# Designing a nanobody against CutA

The target was the bacterial divalent-cation tolerance protein CutA: MLVVLCTCPPDQANRIAKVLVEQRVAACVNVTPSVQSIYRWQNELQKEEEALLLIKTSEAVWPALEKTLQQLHPYEVPEIIALPVARAATSYQRWVEENLCTD

The starting nanobody, numbered sequentially rather than by an antibody scheme, was: QVKLEESGGGSVQTGGSLRLTCAASGRTDSIKAMGWFRQAPGKEREFVSGIFFKNGYTGYADSVKGRFTISRDNAKNTVDLQMNSLKPEDTAIYYCAADTRPKPSFKVNGYDYWGQGTQVTVSS

Folding the sequences together gives this model.
């Protein structure tokens, strides 16, 4: 099981989340509506308001998820980071697997 | 380098319409977003509208939403701002700008390239 972190413009978060779940490349997406993103661009600090998506998926579905995110995302280089889930409640892990498209 | 040139500014009565065009030349493949900003006398430059080039995602300032429409012509490397239902408070110098960041935004600080500006005047 994977948790995927992805940031996007705040008003794009619900659209992206809906498509990922509808296409069954994610079982669930949590939307954190406002985070501050601080980064350097051309030696200047940038401060942007973004939404953070917490995406639940599987190793098997990851290639399809990444492809779909790249296609949906308005950024040329979106932040998409997958973290392995060390432990999950058995019933939740089963529910996630049942809600993903395999093959 | 990227060069931006605005056209279409002018004077119009309240309720009128204008169409601004921004033409990009040079290293246009580096552009990830374009936007329109405006500066009224005695005020700071503010965001009006923008468009991301990857998927056409558009943003609008609340004050212009529903009245202004941004559009892009990929073949001509132009971005247009159709301004309808103009009000005296829309009077400003309008600047075209280009953002080359891989993660572009609609904030003024992120735009690397700017046009010289075109005057829009809306009379009562």
């Amino acid at each position: 099981m994977l948790v995927v972190l992805c940031t996007c413009p705040p008003d794009q978060a619900n659209r992206i989340a809906k498509v990922l779940v509808e296409q069954r490349v994610a079982a669930c997406v949590n939307v954190t509506p406002s985070v501050q993103s601080i980064y350097r661009w051309q030696n200047e600090l940038q401060k942007e308001e973004e939404a953070l998506l917490l995406i639940k998926t599987s190793e098997a579905v990851w290639p399809a998820l990444e492809k779909t995110l790249q296609q949906l995302h308005p950024y040329e280089v979106p932040e998409i980071i997958a973290l392995p889930v060390a432990r999950a409640a058995t019933s939740y892990q089963r529910w996630v697997e049942e809600n993903l498209c395999t093959d | 380098q990227v060069k931006l040139e605005e056209s279409g500014g002018g004077s119009v009565q309240t309720g009128g319409s204008l169409r601004l065009t921004c033409a990009a030349s040079g290293r246009t493949d580096s552009i990830k977003a374009m936007g329109w900003f405006r500066q009224a006398p005695g005020k700071e430059r503010e965001f009006v509208s923008g468009i991301f080039f990857k998927n056409g995602y558009t943003g609008y300032a609340d004050s212009v939403k529903g009245r202004f429409t941004i559009s892009r012509d990929n073949a001509k490397n132009t971005v247009d701002l159709q301004m309808n239902s103009l009000k005296p408070e829309d009077t400003a110098i309008y600047y075209c700008a280009a953002d080359t960041r891989p993660k572009p935004s609609f904030k003024v600080n992120g735009y690397d390239y700017w046009g010289q500006g075109t005057q829009v005047t809306v009379s009562s």

All structures and changes in binding were predicted by computation, and none was checked by experiment.

## Step 1: Asp at 57, Lys at 101, Arg at 112

Introduced into the binder, aspartate in place of Tyr57, lysine in place of Arg101 and arginine in place of Asp112 improved the predicted affinity. In CDR2, Asp57 traded the tyrosine's packing and its hydrogen bond to target Asp11 for a salt bridge with target Arg15. In CDR3, Lys101 kept arginine's contacts with target Trp41 and Glu48 but lost its hydrogen bonds to Tyr39 and Gln46. Arg112 only grazed CutA.

No single edit could be credited. The variant became the parent, the best design so far and the base for further edits.

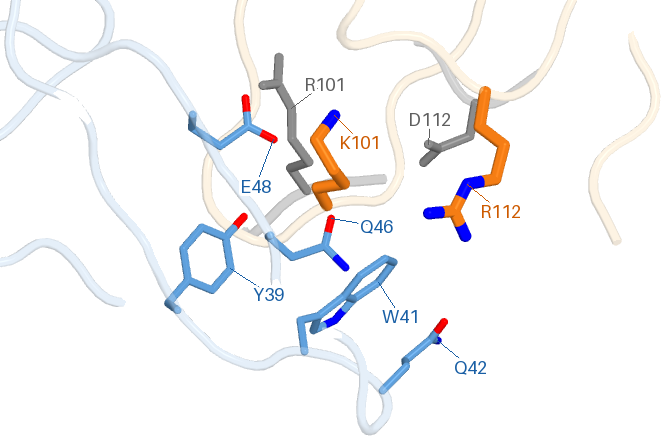
Lys101 and Arg112 near target Tyr39, Trp41, Gln42, Gln46 and Glu48, with old side chains gray, new ones orange and target residues blue. Each close-up shows one of several predicted models, with close polar atoms joined by dashes; the text counts only contacts that most of the models share.

## Step 2: Tyr at 52 and 57

For tyrosine in place of both Phe52 and Asp57, the model expected binding to rise. Tyr52 kept the ring's contacts with target Pro9, Gln12 and Pro74, and added a hydrogen bond to Asp11. The restored Tyr57 lay against target Gln12 and Arg15, giving up the salt bridge. Tyrosine offers a broad face and a polar tip, which plausibly suited this mixed surface. Both edits were carried forward.

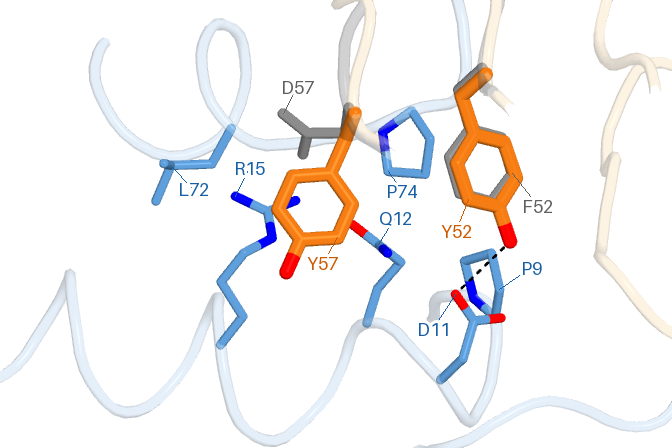
Tyr52 and Tyr57 with target Pro9, Asp11, Gln12, Arg15 and Pro74.

## Step 3: Tyr at 55, 101 and 104

The variant with tyrosine in place of Asn55, Lys101 and Pro104 was predicted to bind far less avidly than the parent. It could not be placed reliably on CutA, so its contacts offered no explanation. In the parent, which was kept, these residues had engaged the target's Leu72 backbone, Trp41 and Glu48, and Tyr75, respectively. Three bulky rings may have crowded the interface.

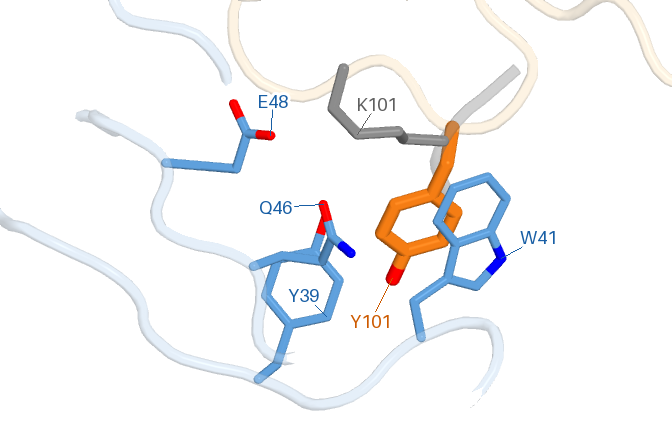
Tyr101, overlaid on the parent's pose, near target Tyr39, Trp41, Gln46 and Glu48.

## Step 4: Leu at 52, Phe at 57, Val at 106

Leucine in place of Tyr52, phenylalanine in place of Tyr57 and valine in place of Phe106 greatly weakened modelled binding. Leu52 retained only target Pro74, Phe57 lost target Arg15, and Val106 hardly reached target Asp11. The binder's Lys101 and Lys107 also lost their salt bridges. Smaller side chains without hydroxyls probably covered this patch poorly, and the edits were dropped.

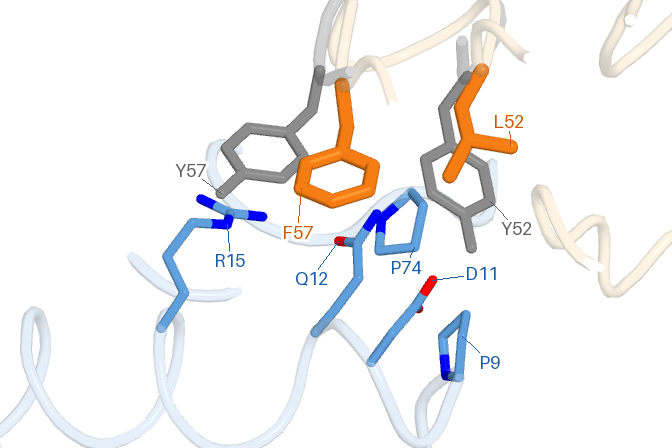
Leu52 and Phe57 with target Pro9, Asp11, Gln12, Arg15 and Pro74.

## Step 5: Leu at 107

The model's output for leucine in place of Lys107 was essentially unaltered binding. This CDR3 residue lost its salt bridge with target Glu49 but still rested against that residue, and now against Pro10 too. The added nonpolar contact may have offset the lost charge pair. The parent stood.

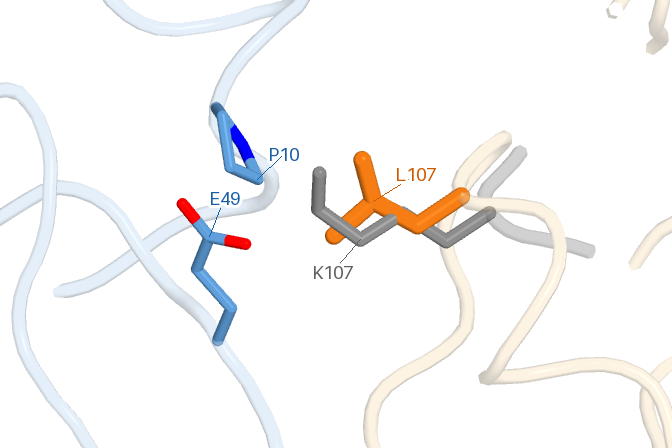
Leu107 beside target Pro10 and Glu49.

## Step 6: Ile at 54, Asn at 103, Phe at 104

Isoleucine in place of Lys54, asparagine in place of Lys103 and phenylalanine in place of Pro104 severely compromised the predicted affinity. Lys54 had hydrogen-bonded to the backbone of target Gln70, His73 and Tyr75, whereas isoleucine, with no side-chain donor, could only pack nearby. Asn103 lost the salt bridge to target Glu50, and Phe104 merely brushed target Tyr75, on which proline had rested. Any of these losses could have mattered, and none of the edits was kept.

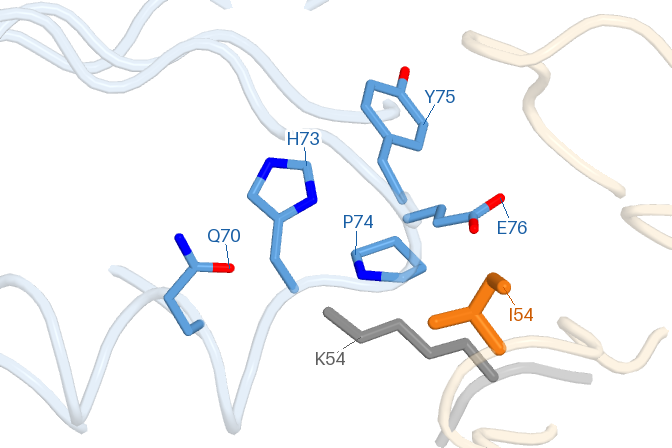
Ile54 near target Gln70, His73, Pro74, Tyr75 and Glu76.

## Step 7: Ile at 55

For isoleucine in place of Asn55, binding was expected to rise. Asparagine had made a hydrogen bond to the backbone of target Leu72, while isoleucine nestled against Leu72, His73 and Pro74. Covering this largely nonpolar patch was probably worth more than the hydrogen bond, although a new salt bridge between binder Arg112 and target Glu44 also appeared. This variant became the parent.

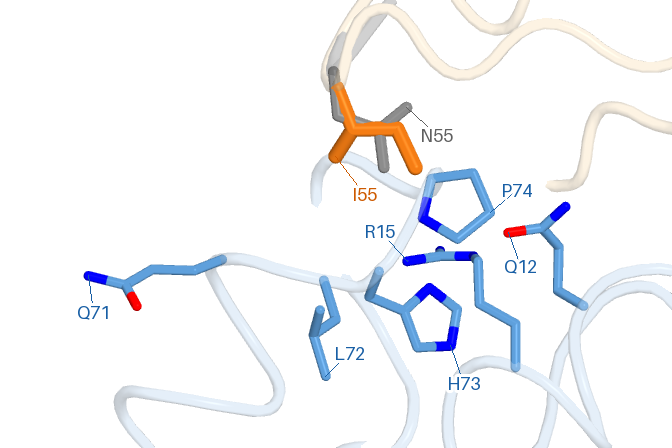
Ile55 with target Gln71, Leu72, His73 and Pro74.

## Step 8: Leu at 100, Pro at 106

The variant with leucine in place of Thr100 and proline in place of Phe106 was predicted to bind less avidly than the parent. Leu100 made fuller contact with target Trp41, but Pro106 no longer reached target Asp11. The binder also lost Ile55's contact with Leu72 and Lys107's salt bridge. Proline restricts the backbone and may have reshaped CDR3. The parent was retained.

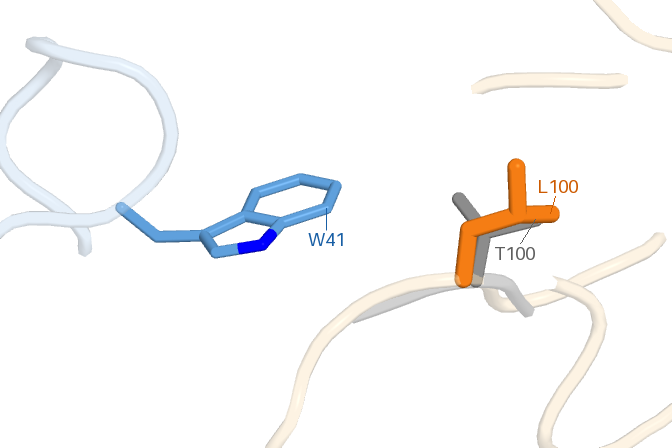
Leu100 beside target Trp41.

## Step 9: Asn at 112

Asparagine in place of Arg112 left computed binding about where it was. The salt bridge with target Glu44 disappeared, leaving only a glancing contact with Trp41. That charge pair therefore seemed to contribute little, which also pointed to packing as the source of Ile55's benefit. The parent kept Arg112.

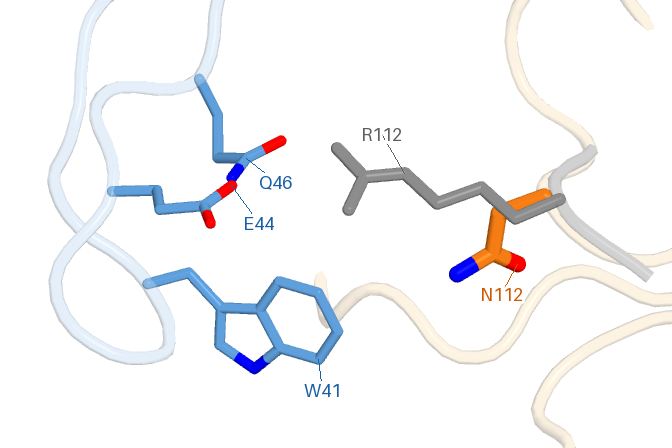
Asn112 near target Trp41, Glu44 and Gln46.

## Step 10: Val at 54, Met at 104, Ile at 106

For valine in place of Lys54, methionine in place of Pro104 and isoleucine in place of Phe106, the model returned badly impaired binding. No dependable bound structure emerged, so the cause remained uncertain. Valine could not have supplied lysine's hydrogen bonds to the target backbone, and methionine lacked the rigidity of the proline beside target Tyr75. The parent stayed.

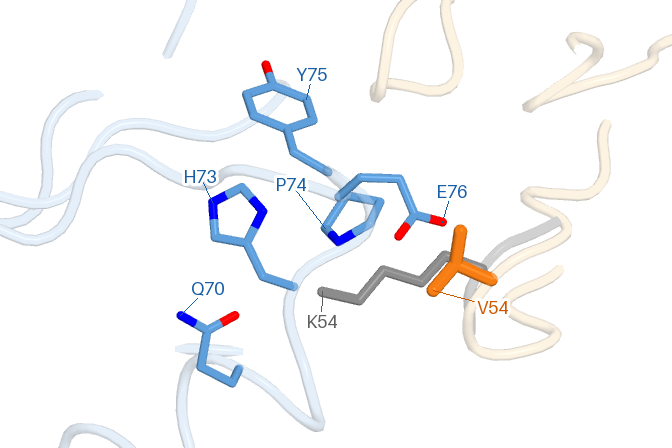
Val54, overlaid on the parent's pose, near target Gln70, His73, Pro74, Tyr75 and Glu76.

## Step 11: Leu at 107, Ser at 110, Asn at 112

Introduced together, leucine in place of Lys107, serine in place of Gly110 and asparagine in place of Arg112 improved the predicted affinity. Leu107 again lay against target Pro10 and Glu49, while Ser110 and Asn112 only skimmed target Glu48 and Trp41, respectively. Two salt bridges were lost.

Leu107 and Asn112 had each been about neutral alone, and the contacts did not explain the gain. Serine may have steadied CDR3 by replacing a flexible glycine, but it was never tried separately. All three edits entered the parent.

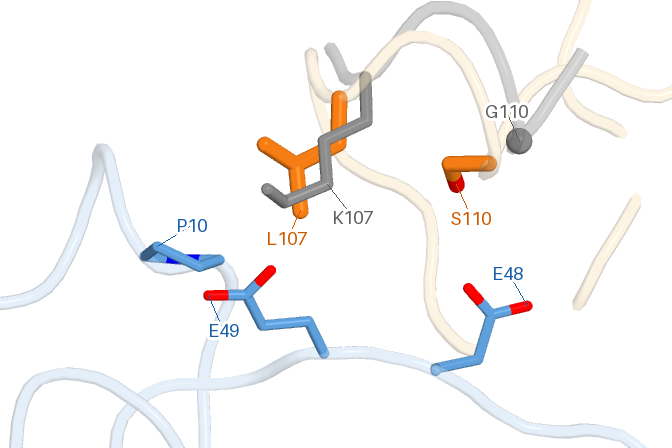
Leu107 and Ser110 with target Pro10, Glu48 and Glu49.

## Step 12: Arg at 52, Leu at 104

For arginine in place of Tyr52 and leucine in place of Pro104, the model expected binding to fall steeply. Arg52 lost the contacts with target Pro9, Asp11 and Gln12 and scarcely met Pro74, while Leu104 still lay on target Tyr75. The binder's Tyr57, Phe106 and Leu107 each lost a contact too. A flexible, charged chain seemed a poor substitute for the ring, even near an aspartate, though losing the proline may also have hurt. Both edits were discarded.

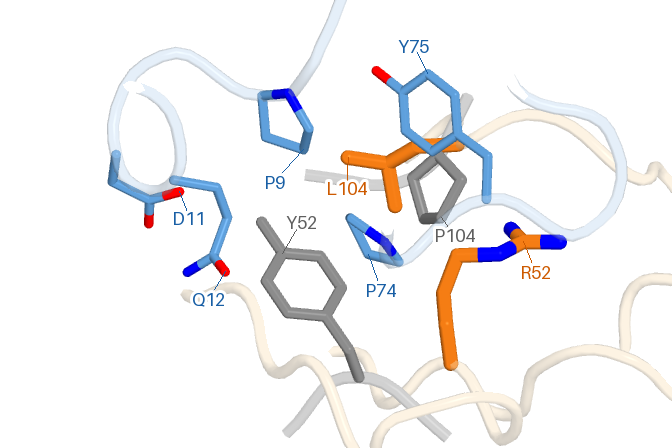
Arg52 and Leu104 with target Pro9, Asp11, Gln12, Pro74 and Tyr75.

## Step 13: His at 55, Tyr at 101, Asn at 104

The variant with histidine in place of Ile55, tyrosine in place of Lys101 and asparagine in place of Pro104 was predicted to bind far less avidly than the parent. Its placement was too uncertain for contacts to be read. The edits removed the aliphatic group beside target Leu72, the positive charge facing Glu48 and the proline on Tyr75, so the blame could not be divided. The parent remained.

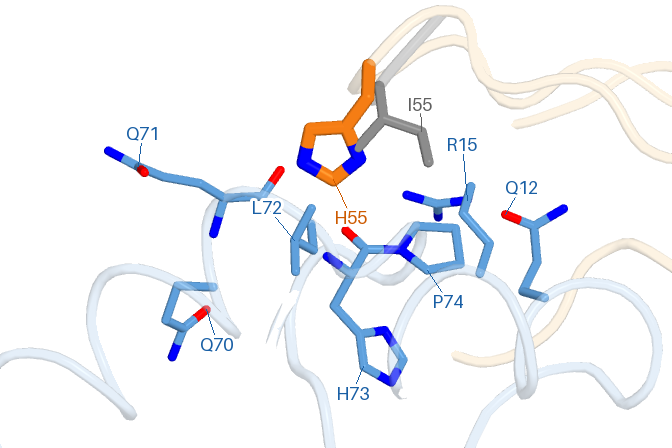
His55 near target Gln70, Gln71, Leu72, His73 and Pro74.

## Step 14: Arg at 32, Met at 102, Tyr at 106

Arginine in place of Lys32, methionine in place of Pro102 and tyrosine in place of Phe106 weakened modelled binding. In CDR1, Arg32 stayed as marginal to target Glu76 as lysine had been, and in CDR3, Tyr106 kept the contact with target Asp11. Met102 still met target Tyr39 but exchanged Trp41 for Val77. Losing proline's fit against two aromatic rings was a plausible cause, though not an isolated one. The edits were set aside.

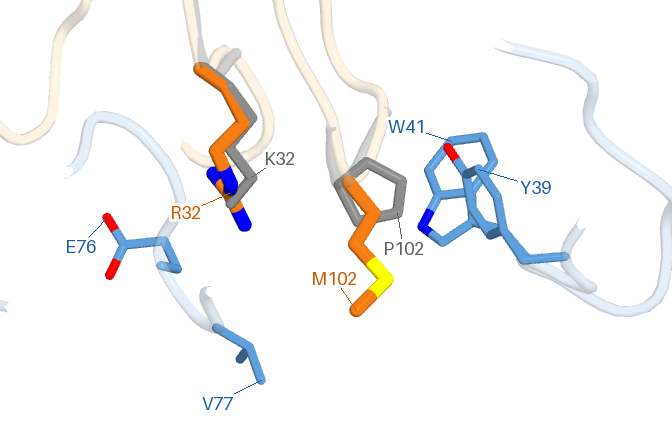
Met102 and Arg32 with target Tyr39, Trp41, Glu76 and Val77.

## Step 15: Arg at 55, Val at 106

The prediction for arginine in place of Ile55 and valine in place of Phe106 was greatly impaired binding. Arg55 left target Leu72, His73 and Pro74 and hydrogen-bonded to the Gln71 backbone. Val106 again fell short of target Asp11, and binder Leu107 came away from Pro10 and Glu49. New hydrogen bonds, including one from binder Tyr57 to target Arg15, apparently could not repay the lost packing. The parent was unchanged.

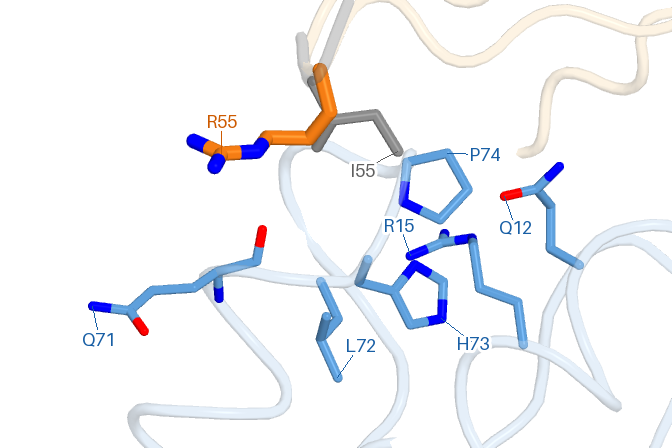
Arg55 with target Gln71, Leu72, His73 and Pro74.

## Step 16: Phe at 52

Introduced alone, phenylalanine in place of Tyr52 compromised the predicted affinity. The ring still lay against target Pro9, Gln12 and Pro74, but all contact with Asp11 was gone, including the hydrogen bond. Because the two residues differ only by a hydroxyl, this was the most direct evidence for that bond's value. Tyr52 was kept.

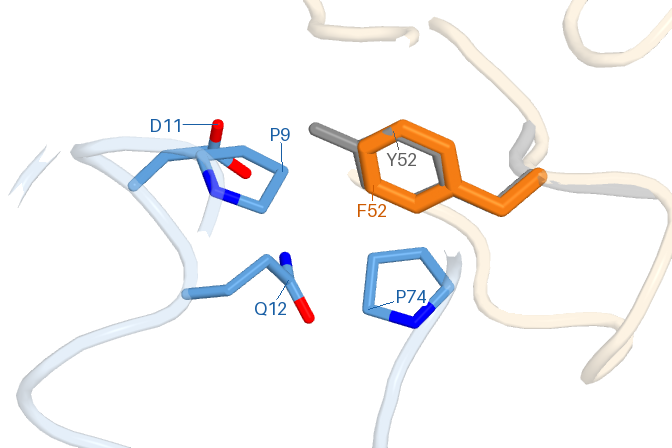
Phe52 with target Pro9, Asp11, Gln12 and Pro74.

## Step 17: Met at 106

For methionine in place of Phe106, the model expected binding to hold. Methionine rested against target Asp11 as phenylalanine had, suggesting that an aromatic ring was unnecessary if the side chain could reach as far. The parent kept Phe106.

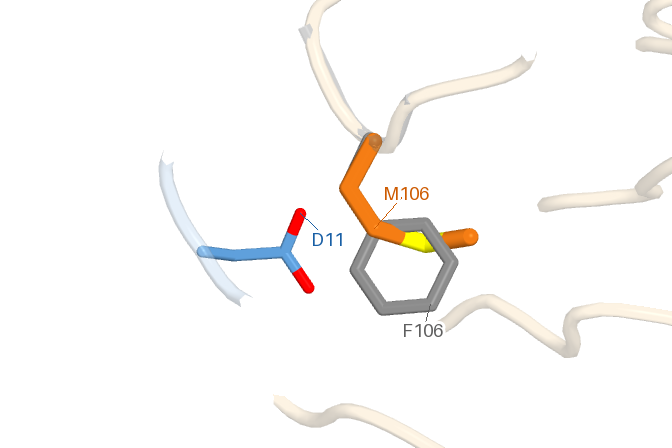
Met106 beside target Asp11.

## What CutA wants from a binder

The best design came from step 11 and was predicted to bind far better than the starting nanobody, with a confidently modelled interface. It differed from the start at Tyr52, Ile55, Lys101, Leu107, Ser110 and Asn112.

Its sequence was: QVKLEESGGGSVQTGGSLRLTCAASGRTDSIKAMGWFRQAPGKEREFVSGIYFKIGYTGYADSVKGRFTISRDNAKNTVDLQMNSLKPEDTAIYYCAADTKPKPSFLVNSYNYWGQGTQVTVSS

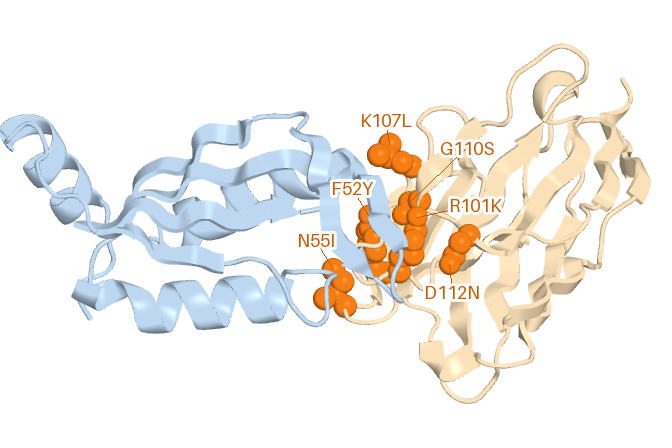
The final complex, with CutA pale blue, the binder pale orange and side chains that differ from the start as orange spheres.

In CDR2, the predictions favored tyrosine at 52, with its ring against target Pro9, Gln12 and Pro74 and its hydroxyl bonded to Asp11. They also favored isoleucine at 55, over target Leu72, His73 and Pro74. Single edits supported both choices. Combined edits suggested keeping Lys54 as a donor to the target backbone and Tyr57 against target Gln12 and Arg15.

In CDR3, the favored design paired Lys101 and Lys103 with target Glu48 and Glu50, and set Pro102 and Pro104 against the target's aromatic Tyr39, Trp41 and Tyr75. Position 106 appeared to need a long nonpolar side chain, either phenylalanine or methionine. The salt bridges from 107 and 112 seemed dispensable, and Leu107, Ser110 and Asn112 were favored as a set.

The predictions argued against removing the hydroxyl or ring at 52. They also disfavored variants with aliphatic residues at 54, rings or arginine at 55, tyrosine at 101, valine or proline at 106, or a replacement for Pro102 or Pro104. Those edits always came with others, so their individual costs remained uncertain.